# Side-chain replacements in a minibinder for an Acidobacteriota four-helix bundle

The target is a four-helix bundle protein from an Acidobacteriota bacterium, or possibly one domain of it.

Target sequence: MLVLPGMEDEKDGPPERPAAFEDGQDIRDRAFEFACRVVKFCQQLSNAGGVGRLMVPQLLDCSLSFATMLEEARSAESDADFISKCCISLKECRESWTRLRVCNRCMIGPSQEASELVQEGNELIAIVTTIIKNKRKNVAAKPAAKKAERLVRRAKSARPPKREYEFQIPNS

Starting minibinder: QNVLNEGATPEERKRRAKIITKFARMMKKRKKKQGKIEEAKEMIKILGELLFGDEEKKQAKAFIKEFFKDL

Predicted complex (target, then binder):
Amino acid sequence: MLVLPGMEDEKDGPPERPAAFEDGQDIRDRAFEFACRVVKFCQQLSNAGGVGRLMVPQLLDCSLSFATMLEEARSAESDADFISKCCISLKECRESWTRLRVCNRCMIGPSQEASELVQEGNELIAIVTTIIKNKRKNVAAKPAAKKAERLVRRAKSARPPKREYEFQIPNS
Amino acid sequence: QNVLNEGATPEERKRRAKIITKFARMMKKRKKKQGKIEEAKEMIKILGELLFGDEEKKQAKAFIKEFFKDL
């Protein structure tokens, strides 16, 4: 093992503490890092040209959509909205995984990174699938209690429902 | 001719811009918290170059400028 002199610990500054690693926070961090790795993988595809360059737009689309939609699910306004956003995110993750499997199988792009991204994508699919399953179970378990509590709260305090808005894209 | 842009419908281009904008906001927030905003700038530049091509470099630069206007 080779250790370079001068590549020592300059990390005496503020601590880089990851949040709790269980239960969705870890999955959202992993999805973000997965998307970042795909961006760099796509840069290499683009630099090499040919078939790899042609795969870049859709591969970026689905990998970035996976990470952003999973993050947006954190701010869902209802259980149904959470499940919907996670399902959309899962679809995008499967599309990313499928396209990366093509890259890996056809030797398009760096072979080791393609293989690692396929492995990570597979794990992310399993995790998001489990999150959706567990959420559906929890929702099915308490429908009457939730409805009764909401009726009491609405009778006491009337409040207009908030409408969801998508972001406006800055002008070009 | 940039193949990345020529194969996209106007709707696909709008969708991609929307997705990239959302991801860029997420990246800026996370990297700013880590004190690594220059890495976010580099990644957003890479995204712009990958998706806008040579004939849309003006749009790529405007995209980057908009995200870092407040910094």

All structures and binding effects described here were predicted by computation, not measured in a laboratory.

## Step 1: Ile19 to Lys

Replacing Ile19 with Lys gave a binder predicted to roughly match the parent sequence, meaning the best design so far. In the binder's first helix, isoleucine had rested against the target's Leu64 and Ser65. Lysine instead formed a salt bridge with target Asp61 and a hydrogen bond to Ser65. The polar gains may have offset the lost hydrophobic contact, and the parent stayed unchanged.

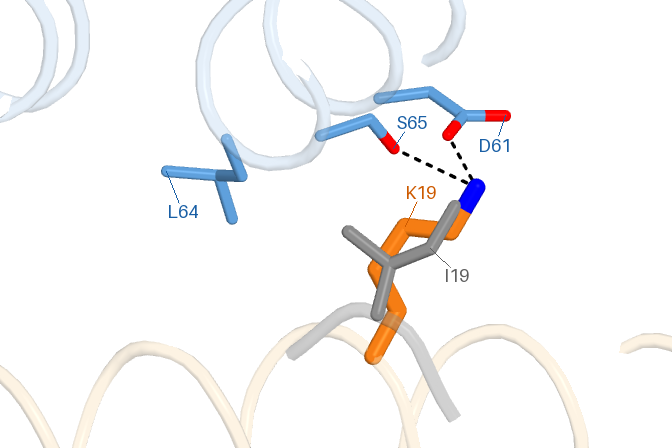
Ile19 to Lys near target Asp61, Leu64 and Ser65, with the old side chain in gray, the new one in orange and target residues in blue. The close-ups each come from a single predicted structure, whose polar contacts are dashed; the text goes by what most predictions agree on, which may be fewer bonds.

## Step 2: Ile19 to Phe and Arg30 to Leu

The variant combining Ile19 to Phe with Arg30 to Leu showed poorer predicted binding. Phenylalanine kept the contacts with target Leu64 and Ser65 and also reached Asp61. Farther along the first helix, Arg30 had formed salt bridges with target Asp29 and Glu71 while lying against Phe32, and leucine retained only the Phe32 contact. Lost charge pairing is a plausible cause, though the replacements were not tested separately. Neither was kept.

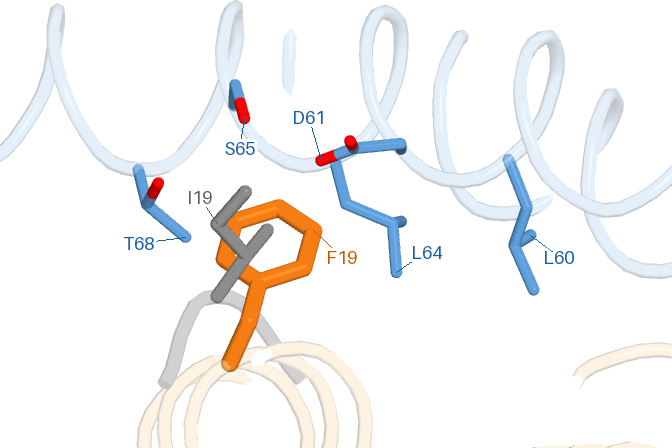
Ile19 to Phe beside target Leu60, Asp61, Leu64, Ser65 and Thr68.

## Step 3: Leu4 to Trp

With Leu4 changed to Trp, predicted binding to the target was preserved. This residue, in the binder's N-terminal loop, traded a contact with target Pro57 for contacts with Leu60 and Asp61. The larger ring apparently found a different resting place of similar value, so leucine stayed.

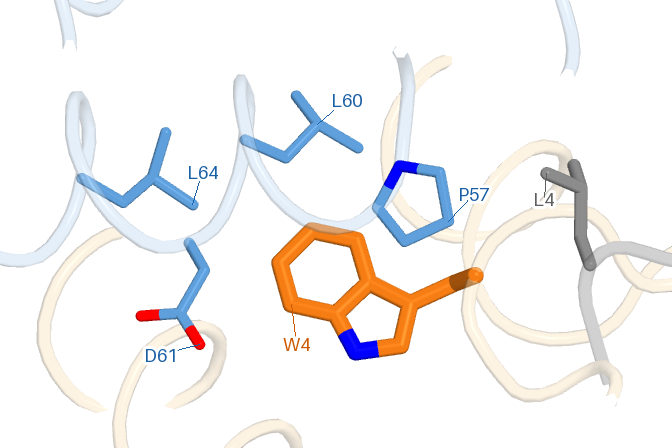
Leu4 to Trp near target Pro57, Leu60, Asp61 and Leu64, with the old binder overlaid on the new pose.

## Step 4: Lys22 to Glu

After Lys22 was replaced with Glu, the complex was predicted to hold about as well as before. From the first helix, lysine had touched target Thr68 and formed a salt bridge with Glu72. Glutamate lost these interactions and put a negative charge near Glu72. The contacts do not explain why this was tolerated, although salt bridges exposed to water often contribute little. Lysine was retained.

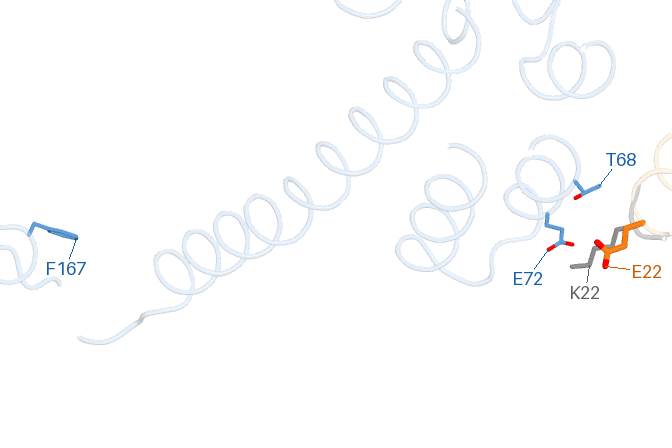
Lys22 to Glu with target Thr68, Glu72 and Phe167.

## Step 5: Lys31 to Leu

Changing Lys31 to Leu produced a binder predicted to outperform the parent sequence by a wide margin. Both side chains, in the first helix, lay against target Phe32. Leucine probably suited that aromatic ring better, offering a branched hydrophobic surface with no charge to keep solvated. Elsewhere, binder Arg16 gained contacts with target Pro57 and Asp61, while binder Leu50 lost touch with Gln43. This variant became the parent sequence.

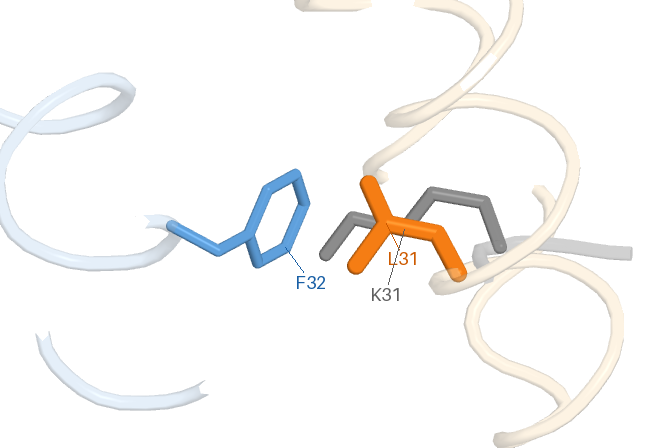
Lys31 to Leu next to target Phe32.

## Step 6: Asn2 to Gly

The Asn2 to Gly variant showed essentially unchanged binding in the prediction. Both residues only grazed target Arg53 from the N-terminal loop, so removing the side chain probably sacrificed little. A new hydrogen bond between binder Glu49 and target Gln43 brought no evident advantage, and the replacement was set aside.

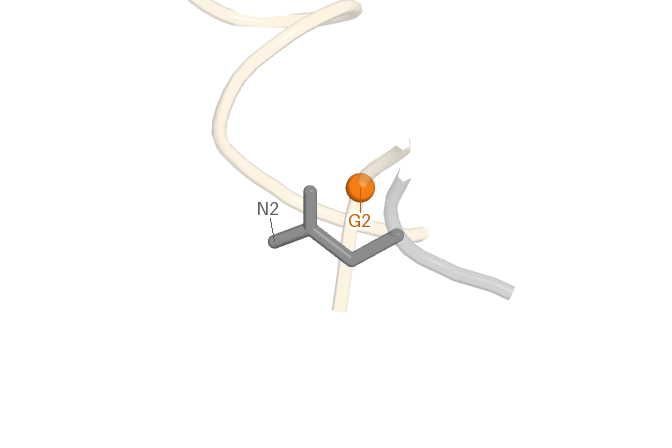
Asn2 to Gly, with no target residue close enough to be drawn.

## Step 7: Phe23 to Tyr and Arg30 to Leu

With Phe23 changed to Tyr and Arg30 to Leu, predicted binding was severely impaired. Phe23, in the first helix, had nestled among target Phe32, Ala35, Leu64 and Thr68. Tyrosine kept those contacts and added hydrogen bonding to the target backbone at Phe32 and Cys36, while Leu30 again gave up the salt bridges with Asp29 and Glu71.

A hydroxyl can be costly to bury even when it finds a partner, but the lost charge pairing could also have been responsible. Both replacements were discarded.

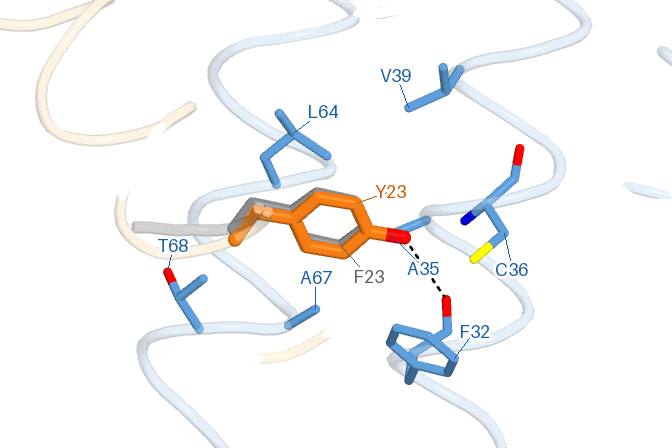
Phe23 to Tyr among target Phe32, Ala35, Cys36, Val39, Leu64, Ala67 and Thr68.

## Step 8: Arg16 to Asn and Arg30 to Asp

Owing to the combined replacement of Arg16 with Asn and Arg30 with Asp, the modelled complex weakened sharply. Arg16, in the first helix, had touched target Pro57 and formed a salt bridge with Asp61, which the shorter asparagine scarcely reached. Asp30 lost the pairing with target Asp29 and Glu71 and only brushed Phe32. Both changes removed positive charge facing acidic residues, so either or both may have mattered. The arginines stayed.

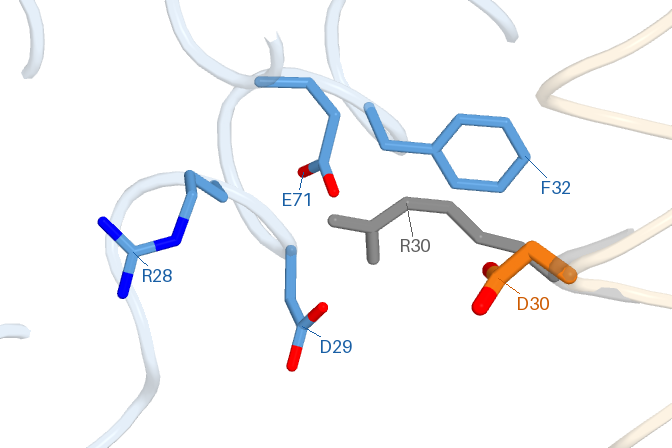
Arg30 to Asp near target Arg28, Asp29, Phe32 and Glu71.

## Step 9: Ile46 to Gln

Replacing Ile46 with Gln left the parent sequence as the better predicted binder. From the binder's second helix, isoleucine had pressed against target Val39 and Gln43, whereas glutamine made only a glancing contact with Gln43. A flexible polar side chain was probably a poor substitute beside the valine, and Ile46 was kept.

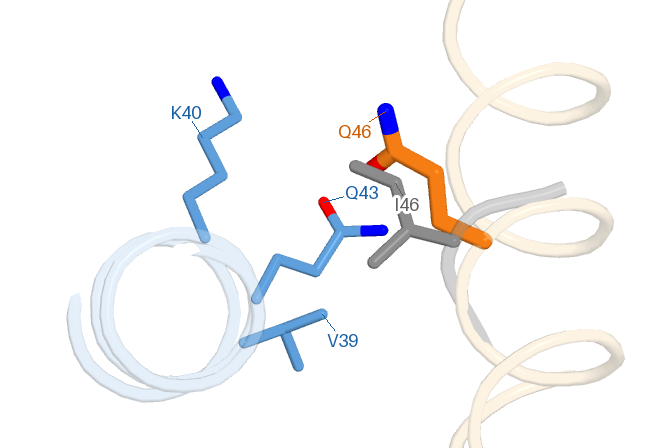
Ile46 to Gln beside target Val39, Lys40 and Gln43.

## Step 10: Phe23 to His

The Phe23 to His variant showed much poorer predicted binding. Histidine still touched target Leu64 and Thr68 but lost Phe32 and Ala35, and binder Lys22 also slipped away from Thr68. Made alone, this replacement showed that position 23 mattered in its own right. The smaller, more polar ring apparently could not fill the largely hydrophobic site, and it was not adopted.

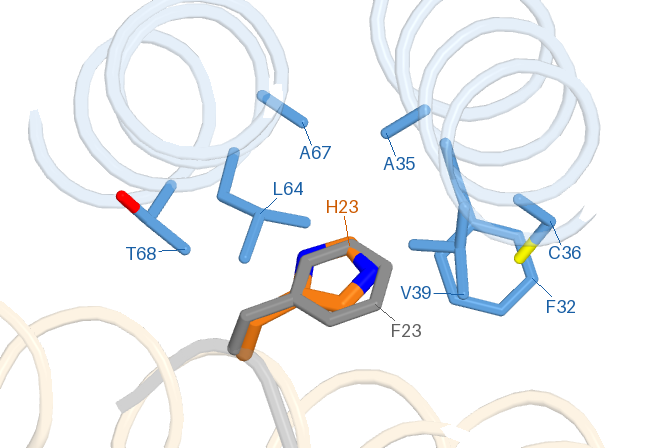
Phe23 to His among target Phe32, Ala35, Cys36, Val39, Leu64, Ala67 and Thr68.

## Step 11: Phe23 to Leu

With Phe23 changed to Leu, computed binding was heavily impaired. Of phenylalanine's target contacts, only Leu64 remained. The binder shifted its pose, and its Arg16 lost the salt bridge with target Asp61. New contacts from binder Leu47 and Leu50 did not compensate. Hydrophobicity alone seemed insufficient here, and together with the histidine result this suggested a need for a full-sized, nonpolar ring. Phe23 stayed.

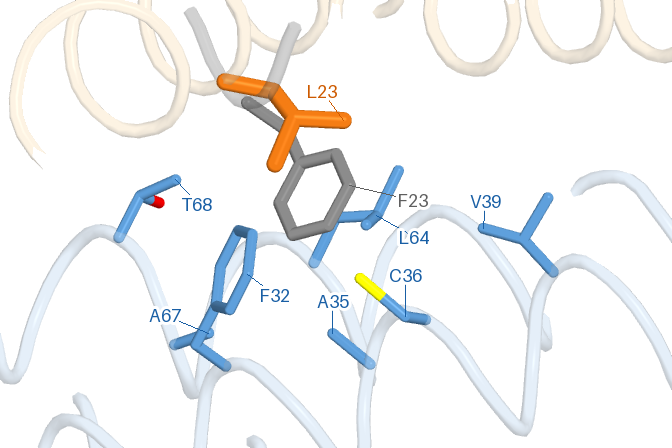
Phe23 to Leu among target Phe32, Ala35, Cys36, Val39, Leu64, Ala67 and Thr68.

## Step 12: Arg15 to Ile and Arg30 to Lys

After Arg15 was replaced with Ile and Arg30 with Lys, the complex was predicted to remain about as strong. Position 15, in the first helix, lost its salt bridge with target Asp61 and made no lasting contact, perhaps tolerably because binder Arg16 also paired with that residue. Lys30 preserved the interactions with target Asp29, Glu71 and Phe32. This fitted the idea that position 30 needed a long, positive side chain, but the parent remained unchanged.

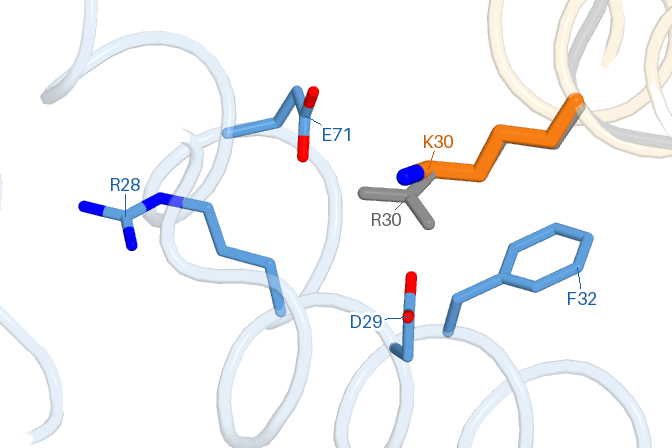
Arg30 to Lys near target Arg28, Asp29, Phe32 and Glu71.

## Step 13: Val3 to Pro and Met27 to Ala

Changing Val3 to Pro and Met27 to Ala gave a binder predicted to outperform the parent sequence. In the N-terminal loop, valine had touched target Arg53 and Val56, while proline made no persistent contact. In the first helix, alanine still met target Phe32, as methionine had. Binder Phe23 gained a contact with target Cys36, and binder Met43 lost one with Lys40.

The smaller alanine may have let the helix settle more snugly, or proline may have restrained the loop, but their effects were not separated. Both were carried into the new parent sequence.

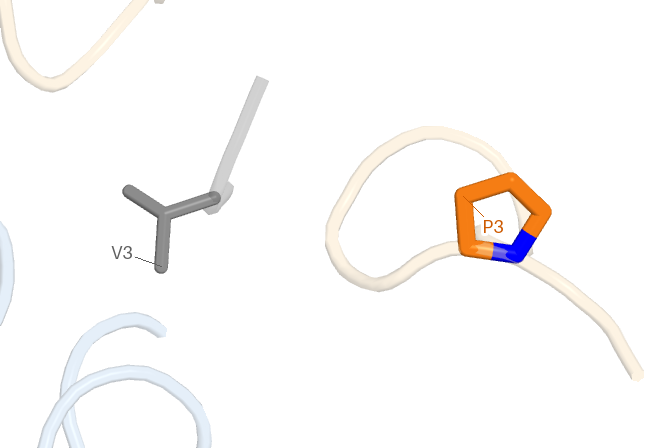
Val3 to Pro, with the old binder overlaid on the new pose and no target residue near enough to be drawn.

## Step 14: Met26 to Tyr and Ile46 to Phe

The variant with Met26 to Tyr and Ile46 to Phe showed far poorer predicted binding. From the first helix, methionine had reached target Phe32, Ala67, Thr68 and Glu71, but tyrosine kept only Phe32 and Glu71. Phe46 retained target Val39 and Gln43 and added Cys42. Meanwhile, binder Phe23 lost target Cys36, and binder Arg30 lost its salt bridge with Glu71. One or both bulky rings may have disturbed the fit of neighboring side chains, and neither was kept.

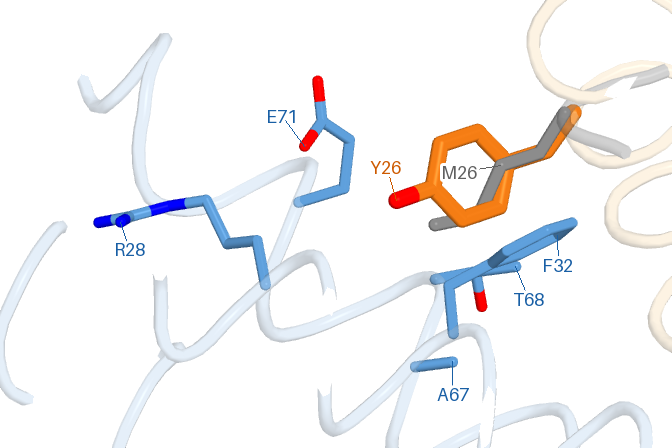
Met26 to Tyr beside target Arg28, Phe32, Ala67, Thr68 and Glu71.

## Step 15: Leu4 to Gln

With Leu4 changed to Gln, modelled binding was preserved. In this parent, leucine touched target Arg53, while glutamine found no stable partner. Since tryptophan had also made little difference, this loop position probably contributed little. Leucine remained.

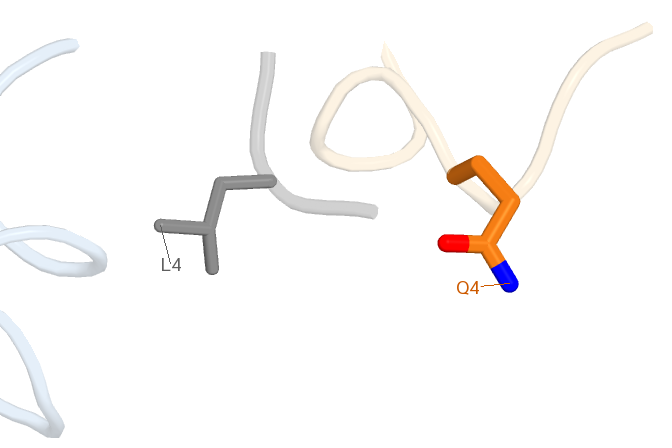
Leu4 to Gln, with the old binder overlaid on the new pose and no target residue within drawing range.

## Step 16: Leu47 to Arg

Owing to the replacement of Leu47 with Arg, the predicted complex weakened greatly. From the second helix, leucine had rested on target Val39. Arginine met Leu64 instead, the pose shifted, and binder Arg16 lost contact with target Pro57. A long, charged side chain was probably hard to accommodate on this hydrophobic surface, so Leu47 was retained.

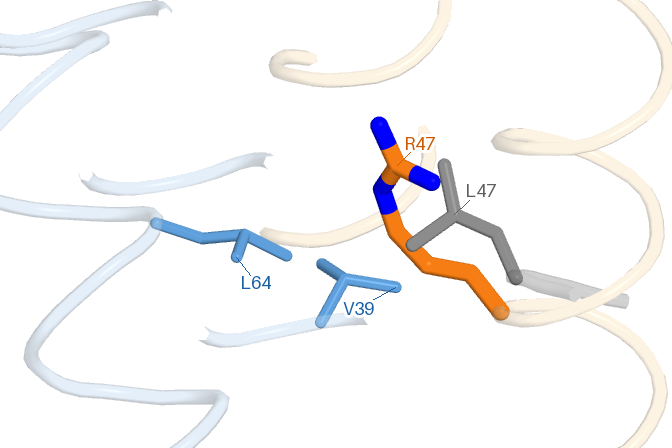
Leu47 to Arg with target Val39 and Leu64.

## The resulting design

The best design overall came from step 13 and carried Val3 to Pro, Met27 to Ala and Lys31 to Leu. Its interface was modelled with confidence, and it was predicted to bind far better than the starting minibinder.

Final sequence: QNPLNEGATPEERKRRAKIITKFARMAKKRLKKQGKIEEAKEMIKILGELLFGDEEKKQAKAFIKEFFKDL

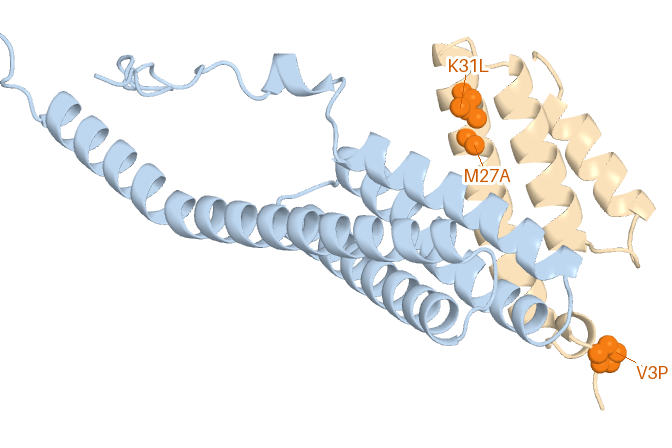
The whole final complex, with the target in pale blue, the binder in pale orange and side chains that differ from the start as orange spheres.

## What this target wants from a binder

The predictions favored a hydrophobic center built around binder Phe23, seated among target Phe32, Ala35, Cys36, Leu64, Ala67 and Thr68. Binder Met26, Ala27 and Leu31 joined it around target Phe32, with leucine at 31 giving the clearest gain from a single replacement. On the second helix, they favored aliphatic side chains at 46 and 47 against target Val39, flanked by the untested binder Met43 and Leu50.

Around that center, the favored designs had Arg or Lys at binder position 30 facing target Asp29 and Glu71, and Arg16 facing Asp61, although this evidence came from paired replacements. Binder positions 2, 4, 15, 19 and 22 each tolerated at least one substantial change.

The predictions argued against smaller or more polar residues at 23, glutamine at 46 and arginine at 47. Less directly, they discouraged removing the positive charge at 30 or adding aromatic bulk at 26 and 46 together.